Interviewer: The target is a DUF1566 domain-containing protein from Flavonifractor.

Target sequence: MANYTEHYQLHQWEPGDAFLRTDFNEDLEKIDAALEDKGNCRIATGSYAGTGEYGNSHPNTIQLPFPAQIVLLDVSTCHSFNSTPEYYLLFRQASSFIPNDTSNGANVLSWSDSSVSWHYTDSHSDGPFYQFNKSGQTYHYIIIG

Starting binder: STRREELREEMREALRQKMAEARRRGSRRAQLELQLLQPLFQQADEENNVSLMRIIVIIVERL

Backbone model:
């Protein structure tokens, strides 16, 4: 039987085996490569219930367990309009996003290391829908980052 | 090291192909998101963040 671990083929020494620098360095290189391949992209998920409010005085806020690059907001449950997206991407590098092609307003984004907040800019009877904060609605999200 | 570089180059090519497809087919929304995704992918590549690179390729595929 080989004297190696199952997954990464790292050396498993038995009593009496010689310790060779090259074997040890080979294992370290395998470990370094595996850690690099796993990356450092963090993922978290969550949800919130819509309040029915919107606008500058009533922003939505998602708490971030890490300073994320993207929040994917699942809006598939709000799919009452033709050809609306099933999700929106909230980018840390962006200052706003538009809720659909026909809206005159935008959602203004504000990012910190621990949160992302947004509010819809226009006064509109569909304001809670455009802000993804409709009463009775649950919104799911994925934090990526 | 040669295999890892080949994998990353495969992801770069996959992104280029998916981004070109999205630009040809894409709505205004898709084109705006592409403008944000491309530099984020480049930053992830420079930081050796392979998992984020993969996630971005998947996102672009669905634009």
């Amino acid at each position: 039987m080989a004297n190696y671990t199952e997954h990464y083929q790292l050396h498993q020494w038995e009593p009496g085996d010689a310790f060779l620098r090259t074997d040890f360095n080979e294992d370290l290189e395998k470990i370094d490569a595996a850690l690099e391949d796993k990356g450092n992209c963090r993922i978290a998920t969550g949800s919130y219930a819509g309040t029915g409010e919107y606008g500058n005085s009533h922003p939505n806020t998602i708490q971030l367990p890490f300073p994320a690059q993207i929040v994917l907001l699942d809006v598939s449950t709000c799919h009452s309009f033709n050809s609306t997206p099933e999700y929106y991407l909230l980018f840390r590098q962006a200052s706003s996003f538009i809720p659909n092609d026909t809206s005159n307003g935008a959602n203004v984004l504000s990012w910190s290391d621990s949160s992302v907040s947004w509010h819809y800019t226009d006064s509109h009877s569909d304001g809670p829908f455009y802000q993804f904060n409709k009463s009775g609605q649950t919104y799911h999200y994925i934090i990526i980052g | 090291s040669t295999r890892r570089e080949e994998l990353r180059e495969e992801m770069r090519e996959a992104l280029r192909q998916k981004m070109a497809e999205a630009r040809r087919r894409g709505s205004r929304r898709a084109q705006l998101e592409l403008q944000l995704l491309q530099p984020l992918f480049q930053q992830a590549d420079e930081e050796n963040n392979v998992s984020l690179m993969r996630i971005i390729v998947i996102i672009v595929e669905r634009l």

Designer: Every structure and outcome here is computed rather than measured, with effects drawn from comparing predicted interfaces.

Interviewer: In the first round, how does R54M+I55L change affinity for the target?

Designer: It probably lowers it. In the binder's third helix, R54 forms a salt bridge with target D37, and I55 rests against target I144. Methionine cannot pair with that charge, and leucine branches differently. The variant has no reliable placement, so either could be responsible.

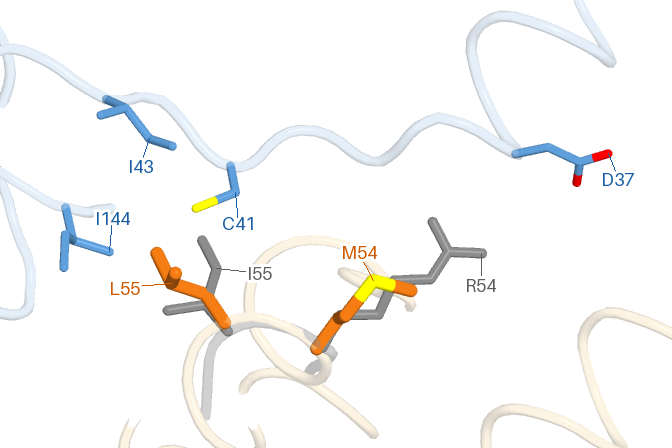
R54M+I55L near target D37, C41, I43 and I144, with old side chains gray, new ones orange and target residues blue. Throughout, dashed lines are the polar contacts of just the one model drawn; the description keeps to bonds found in a majority of the models.

Interviewer: The starting design remains our template. Does E47Q+V50I make it a weaker binder?

Designer: Not weaker, just about equivalent in the prediction. Q47 grazes target N40, I50 gives up valine's faint touch on target D37, and binder R4 gains a salt bridge to D37. Both positions seem peripheral, and we keep the template.

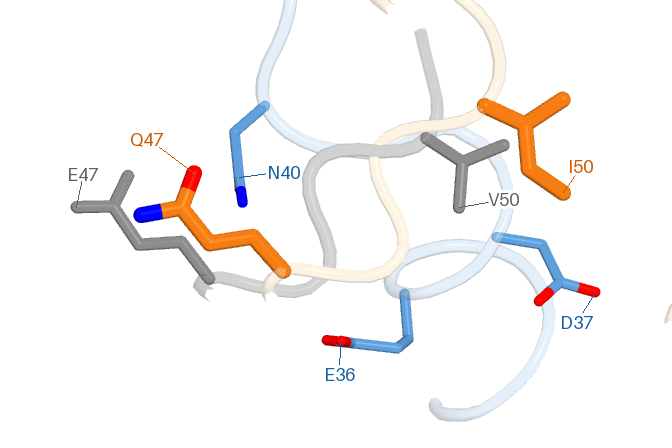
E47Q+V50I beside target E36, D37 and N40.

Interviewer: Does R4L+L52V bind more tightly than the template?

Designer: No, less tightly, the model suggests, and its pose is uncertain. Leucine cannot keep first-helix R4's salt bridge to target E36. Valine shortens third-helix L52, which lies against target C41. Either loss could matter.

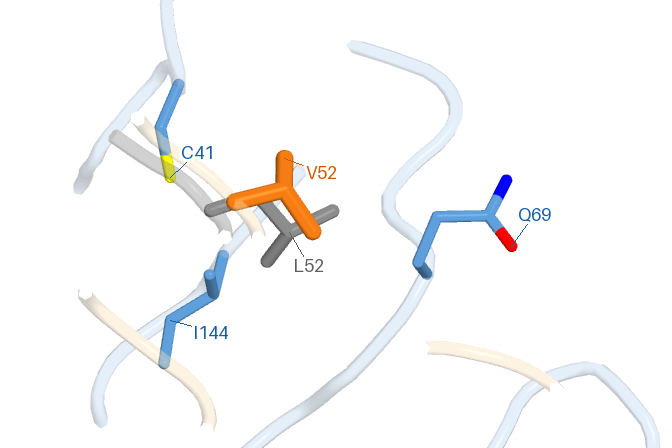
L52V with target C41, Q69 and I144.

Interviewer: Does L37W+R62K weaken binding?

Designer: Yes, it is predicted to. L37, in the binder's second helix, meets target F91, while R62, near the binder's end, only brushes target Y87. Tryptophan adds considerable bulk and lysine keeps the charge, but without a dependable pose I cannot separate their effects.

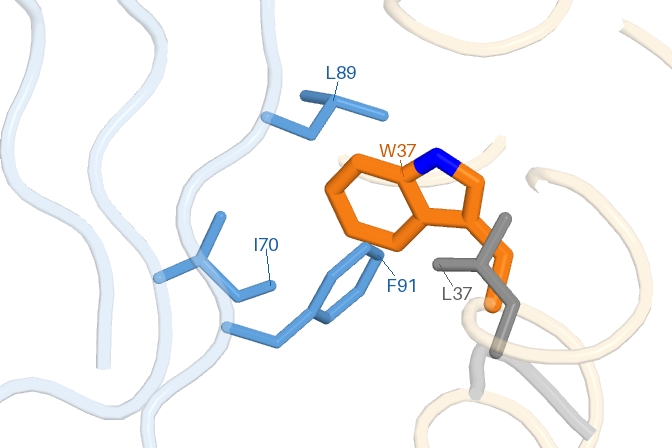
L37W with target I70, L89 and F91.

Interviewer: Would R54N+I59V bind less well than the template?

Designer: Yes, less well by prediction, with no trustworthy placement. Asparagine is neutral and cannot replace R54's salt bridge to target D37. Valine trims third-helix I59, which contacts target L89. Both substitutions at 54 accompany a decline, though neither comes alone.

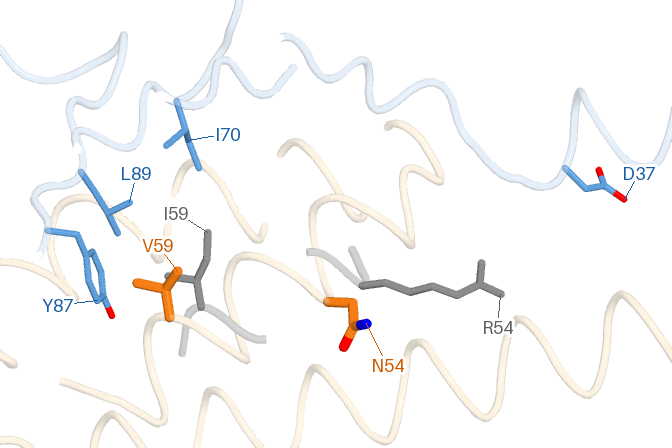
R54N+I59V near target D37, I70, Y87 and L89.

Interviewer: Does L7H+R29F still hold onto the target as well?

Designer: No, its modelled hold is poorer and its position unclear. Binder L7 has no lasting target contact, but second-helix R29 lies against target P85 and hydrogen-bonds to the backbone of target Y87. Phenylalanine's ring cannot make that bond, and histidine might also disturb the first helix.

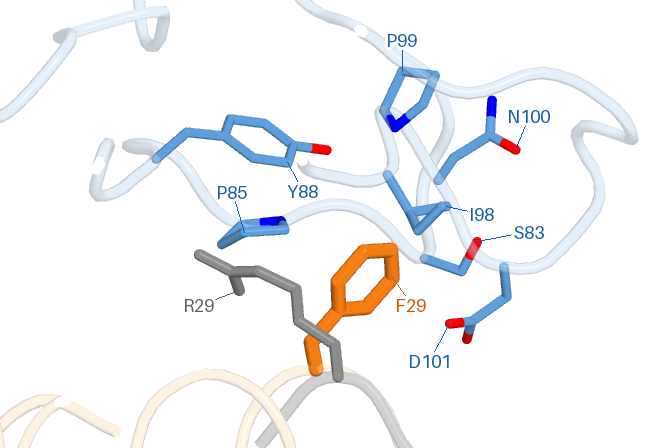
R29F among target S83, P85, Y88 and I98 through D101.

Interviewer: What does Q43A+N49V do to affinity?

Designer: It probably lowers it a great deal. Second-helix Q43 hydrogen-bonds to target Q93. N49, in the following loop, sits against target N40 and C41 and bonds to C41's backbone. Both side chains lose their polar groups, a plausible cause, though the variant cannot be placed with confidence.

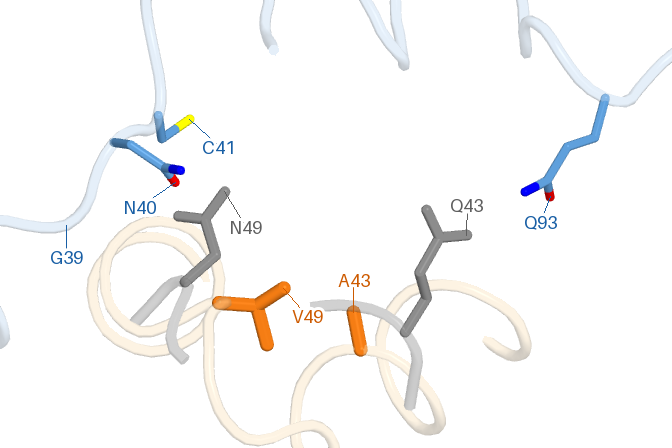
Q43A+N49V laid onto the template's pose, with target G39, N40, C41 and Q93.

Interviewer: Can you tell me whether R16E+P39K makes a weaker binder?

Designer: Not weaker; predicted stronger, in fact, and it becomes the template. Position 16 stays clear of the target, while K39 reaches target Q93, which proline did not. Removing proline may also steady the second helix, though R16E could contribute. Binder R3 gains contact with target D37, and R29 loses its bond to Y87.

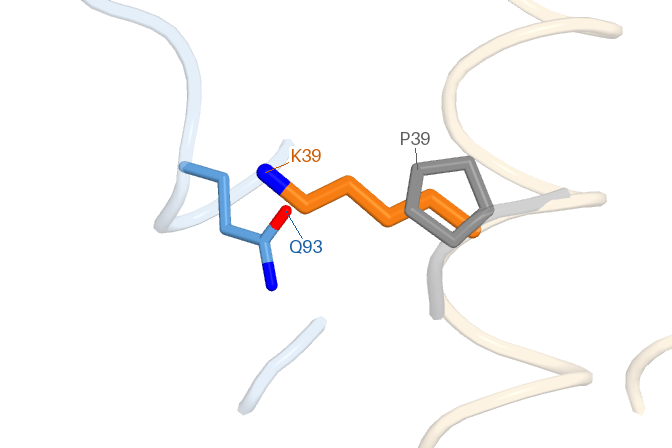
P39K beside target Q93.

Interviewer: Does L40M+R62H bind more tightly than this new template?

Designer: No, the prediction is less tightly. Second-helix M40 keeps leucine's contacts with target Q69 and I70 and adds F91, while H62 drops the light touch on target Y87. Binder R29 regains its Y87 bond, but N49 slips off target C41. These mixed changes don't clearly explain the decline.

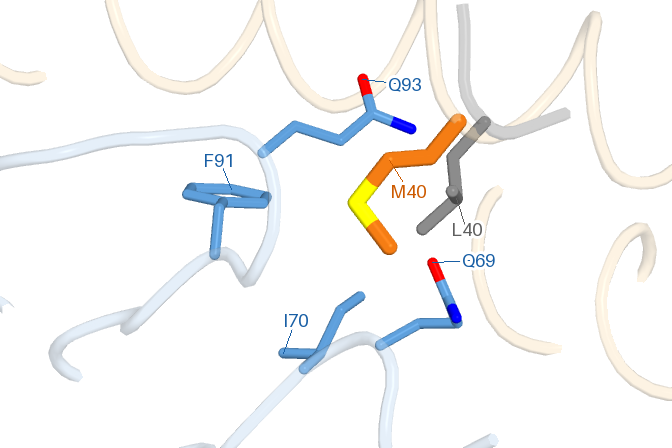
L40M with target Q69, I70, F91 and Q93.

Interviewer: Is binding weakened by R28L+S51D?

Designer: Yes, in the model. Second-helix R28 contacts target I98 and bonds through its backbone to target D101, which leucine merely skims. Third-helix S51 bonds to the backbone of target K38, whereas aspartate only brushes N40 and C41. Binder R3, R29 and N49 also lose contacts, so both ends of the interface seem to loosen.

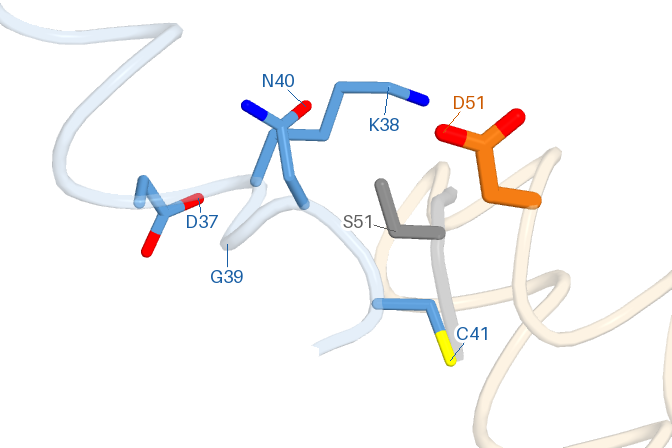
S51D alongside target D37 through C41.

Interviewer: Would L52F bind less well than the template?

Designer: No, it is expected to bind better, and we carry it forward. Leucine touches only target C41, whereas phenylalanine also reaches Q69, I70, I144 and G145. The broad ring seems to fill space that leucine leaves empty. Binder L40 gains target F91 too, while R28's bond to D101 and N49's packing against C41 go.

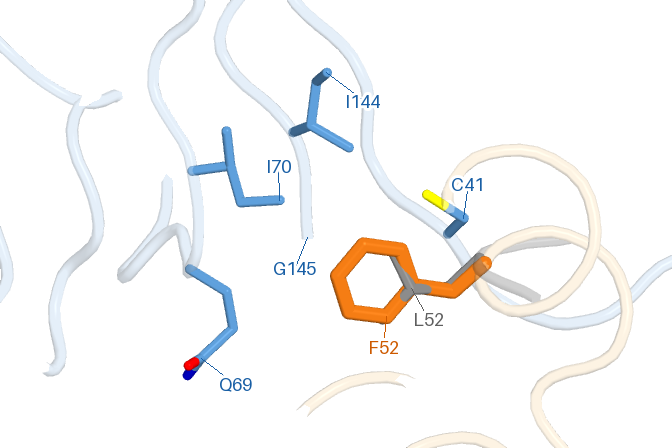
L52F among target C41, Q69, I70, I144 and G145.

Interviewer: With L37W alone, does the binder hold on as well as before?

Designer: No, its predicted grip is far poorer, and no convincing pose emerges. This time tryptophan is the only change. I infer that the space beside target F91 suits leucine but cannot take the double ring, which also fits the earlier L37W+R62K result.

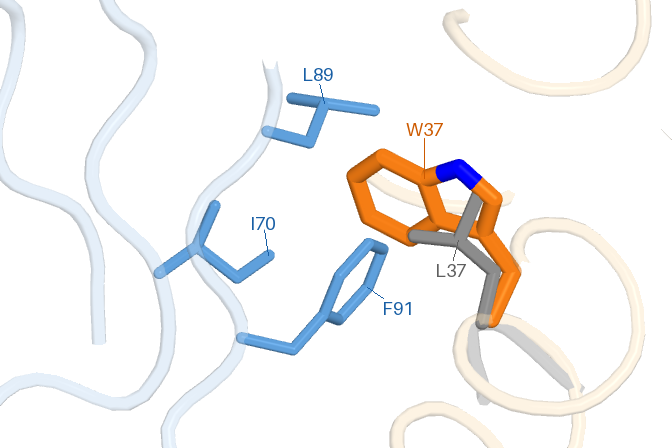
L37W beside target I70, L89 and F91.

Interviewer: How does R62A affect affinity?

Designer: It probably leaves it about unchanged, so the template stays. The faint contact with target Y87 disappears, as does binder R29's with target P85. R62 appears dispensable, which casts suspicion on the partner substitutions in its earlier rounds.

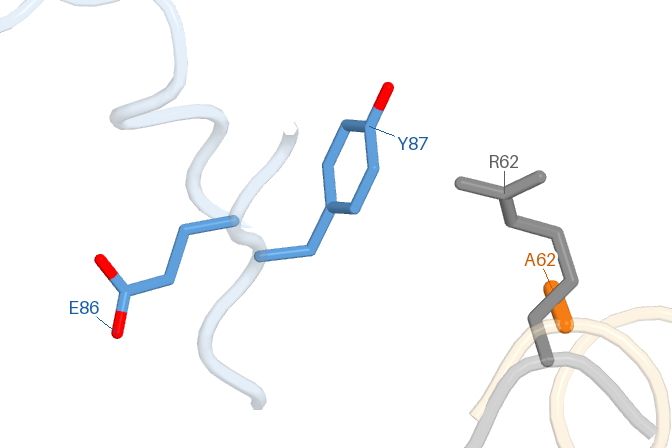
R62A near target E86 and Y87.

Interviewer: I wonder whether L40I+F52L makes a weaker binder.

Designer: Yes, a much weaker one, as computed. I40 still meets target Q69, I70 and F91, but L52 retreats to C41 alone, and binder I59 loses target L89. Undoing the phenylalanine likely explains part of this, and isoleucine's branching close to the helix backbone may add to it.

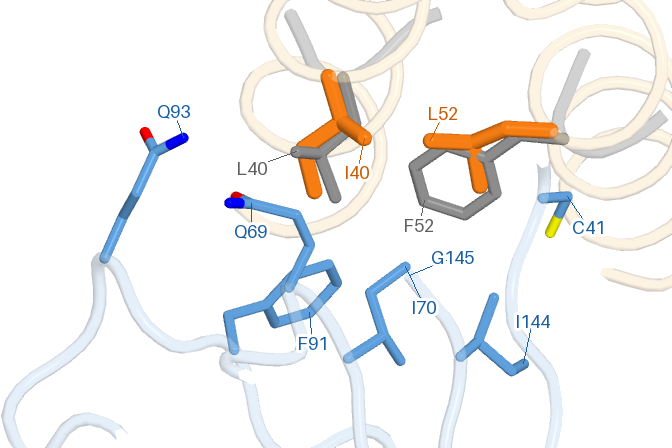
L40I+F52L with target C41, Q69, I70, F91, Q93, I144 and G145.

Interviewer: Does R3K bind more tightly than the template?

Designer: No, about as tightly in the prediction. Both side chains are positive and only graze target D37 from the first helix, so they seem interchangeable. R3 stays.

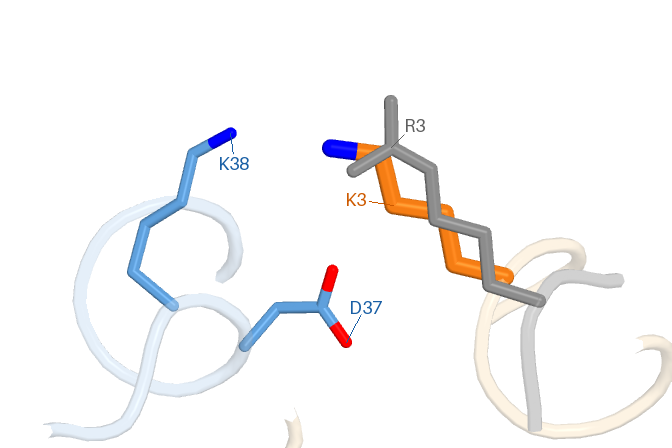
R3K near target D37 and K38.

Interviewer: Does L32F+L36Q weaken binding?

Designer: No, it is predicted to strengthen it, and we keep both. In the second helix, F32 reaches target A94, where leucine had no stable contact. Q36 keeps the contact with target F91 and adds backbone and side-chain hydrogen bonds to Q93, while binder Q43 loses its own Q93 bond. Binder R28 regains its bond to D101. Either substitution, or both, could drive the gain.

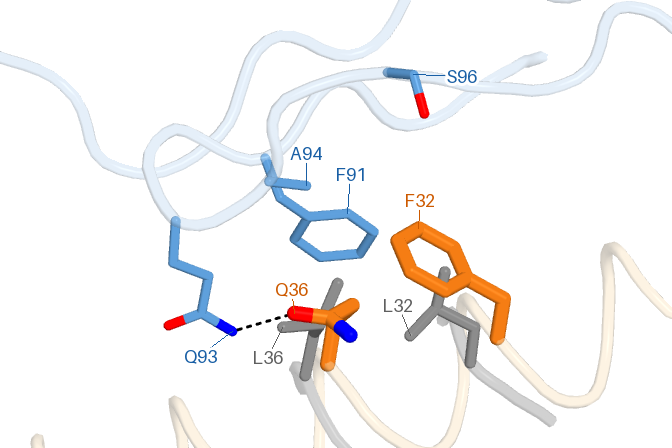
L32F+L36Q with target F91, Q93, A94 and S96.

Interviewer: Which design is best overall?

Designer: That one, carrying R16E+L32F+L36Q+P39K+L52F. It is predicted to bind far better than the start, with a confidently modelled interface.

Final binder: STRREELREEMREALEQKMAEARRRGSRRAQFELQQLQKLFQQADEENNVSFMRIIVIIVERL

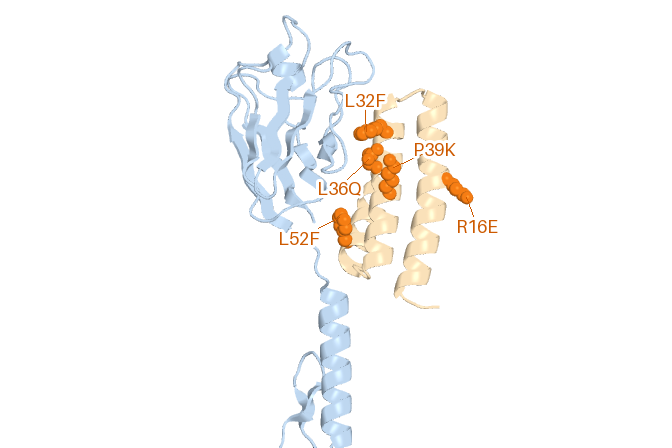
The final complex, with the target pale blue, the binder pale orange and side chains that differ from the start as orange spheres.

Interviewer: So what does this target want from a binder?

Designer: The predictions favor hydrophobic coverage of its strands by the second and third helices. The clearest preferences are phenylalanine at binder 52, against target C41, Q69, I70 and I144, and leucine at 37, against F91. Binder L40, I55 and I59 extend that surface, and E33 lies across target L89 and F91. Beside it, the predictions favor F32 against target A94 and Q36 bonding to Q93, though only as a pair, and K39 with E16.

At the edges, the best design keeps polar residues: binder S27, R28 and R29 bond to target D101, N49 and S51 meet target N40 and C41, and R3 pairs with target D37. The predictions argue against tryptophan at 37 and a smaller side chain at 52. Less certainly, since the substitutions come in pairs, they discourage replacing L40 or R54, or stripping the polar groups from the edges.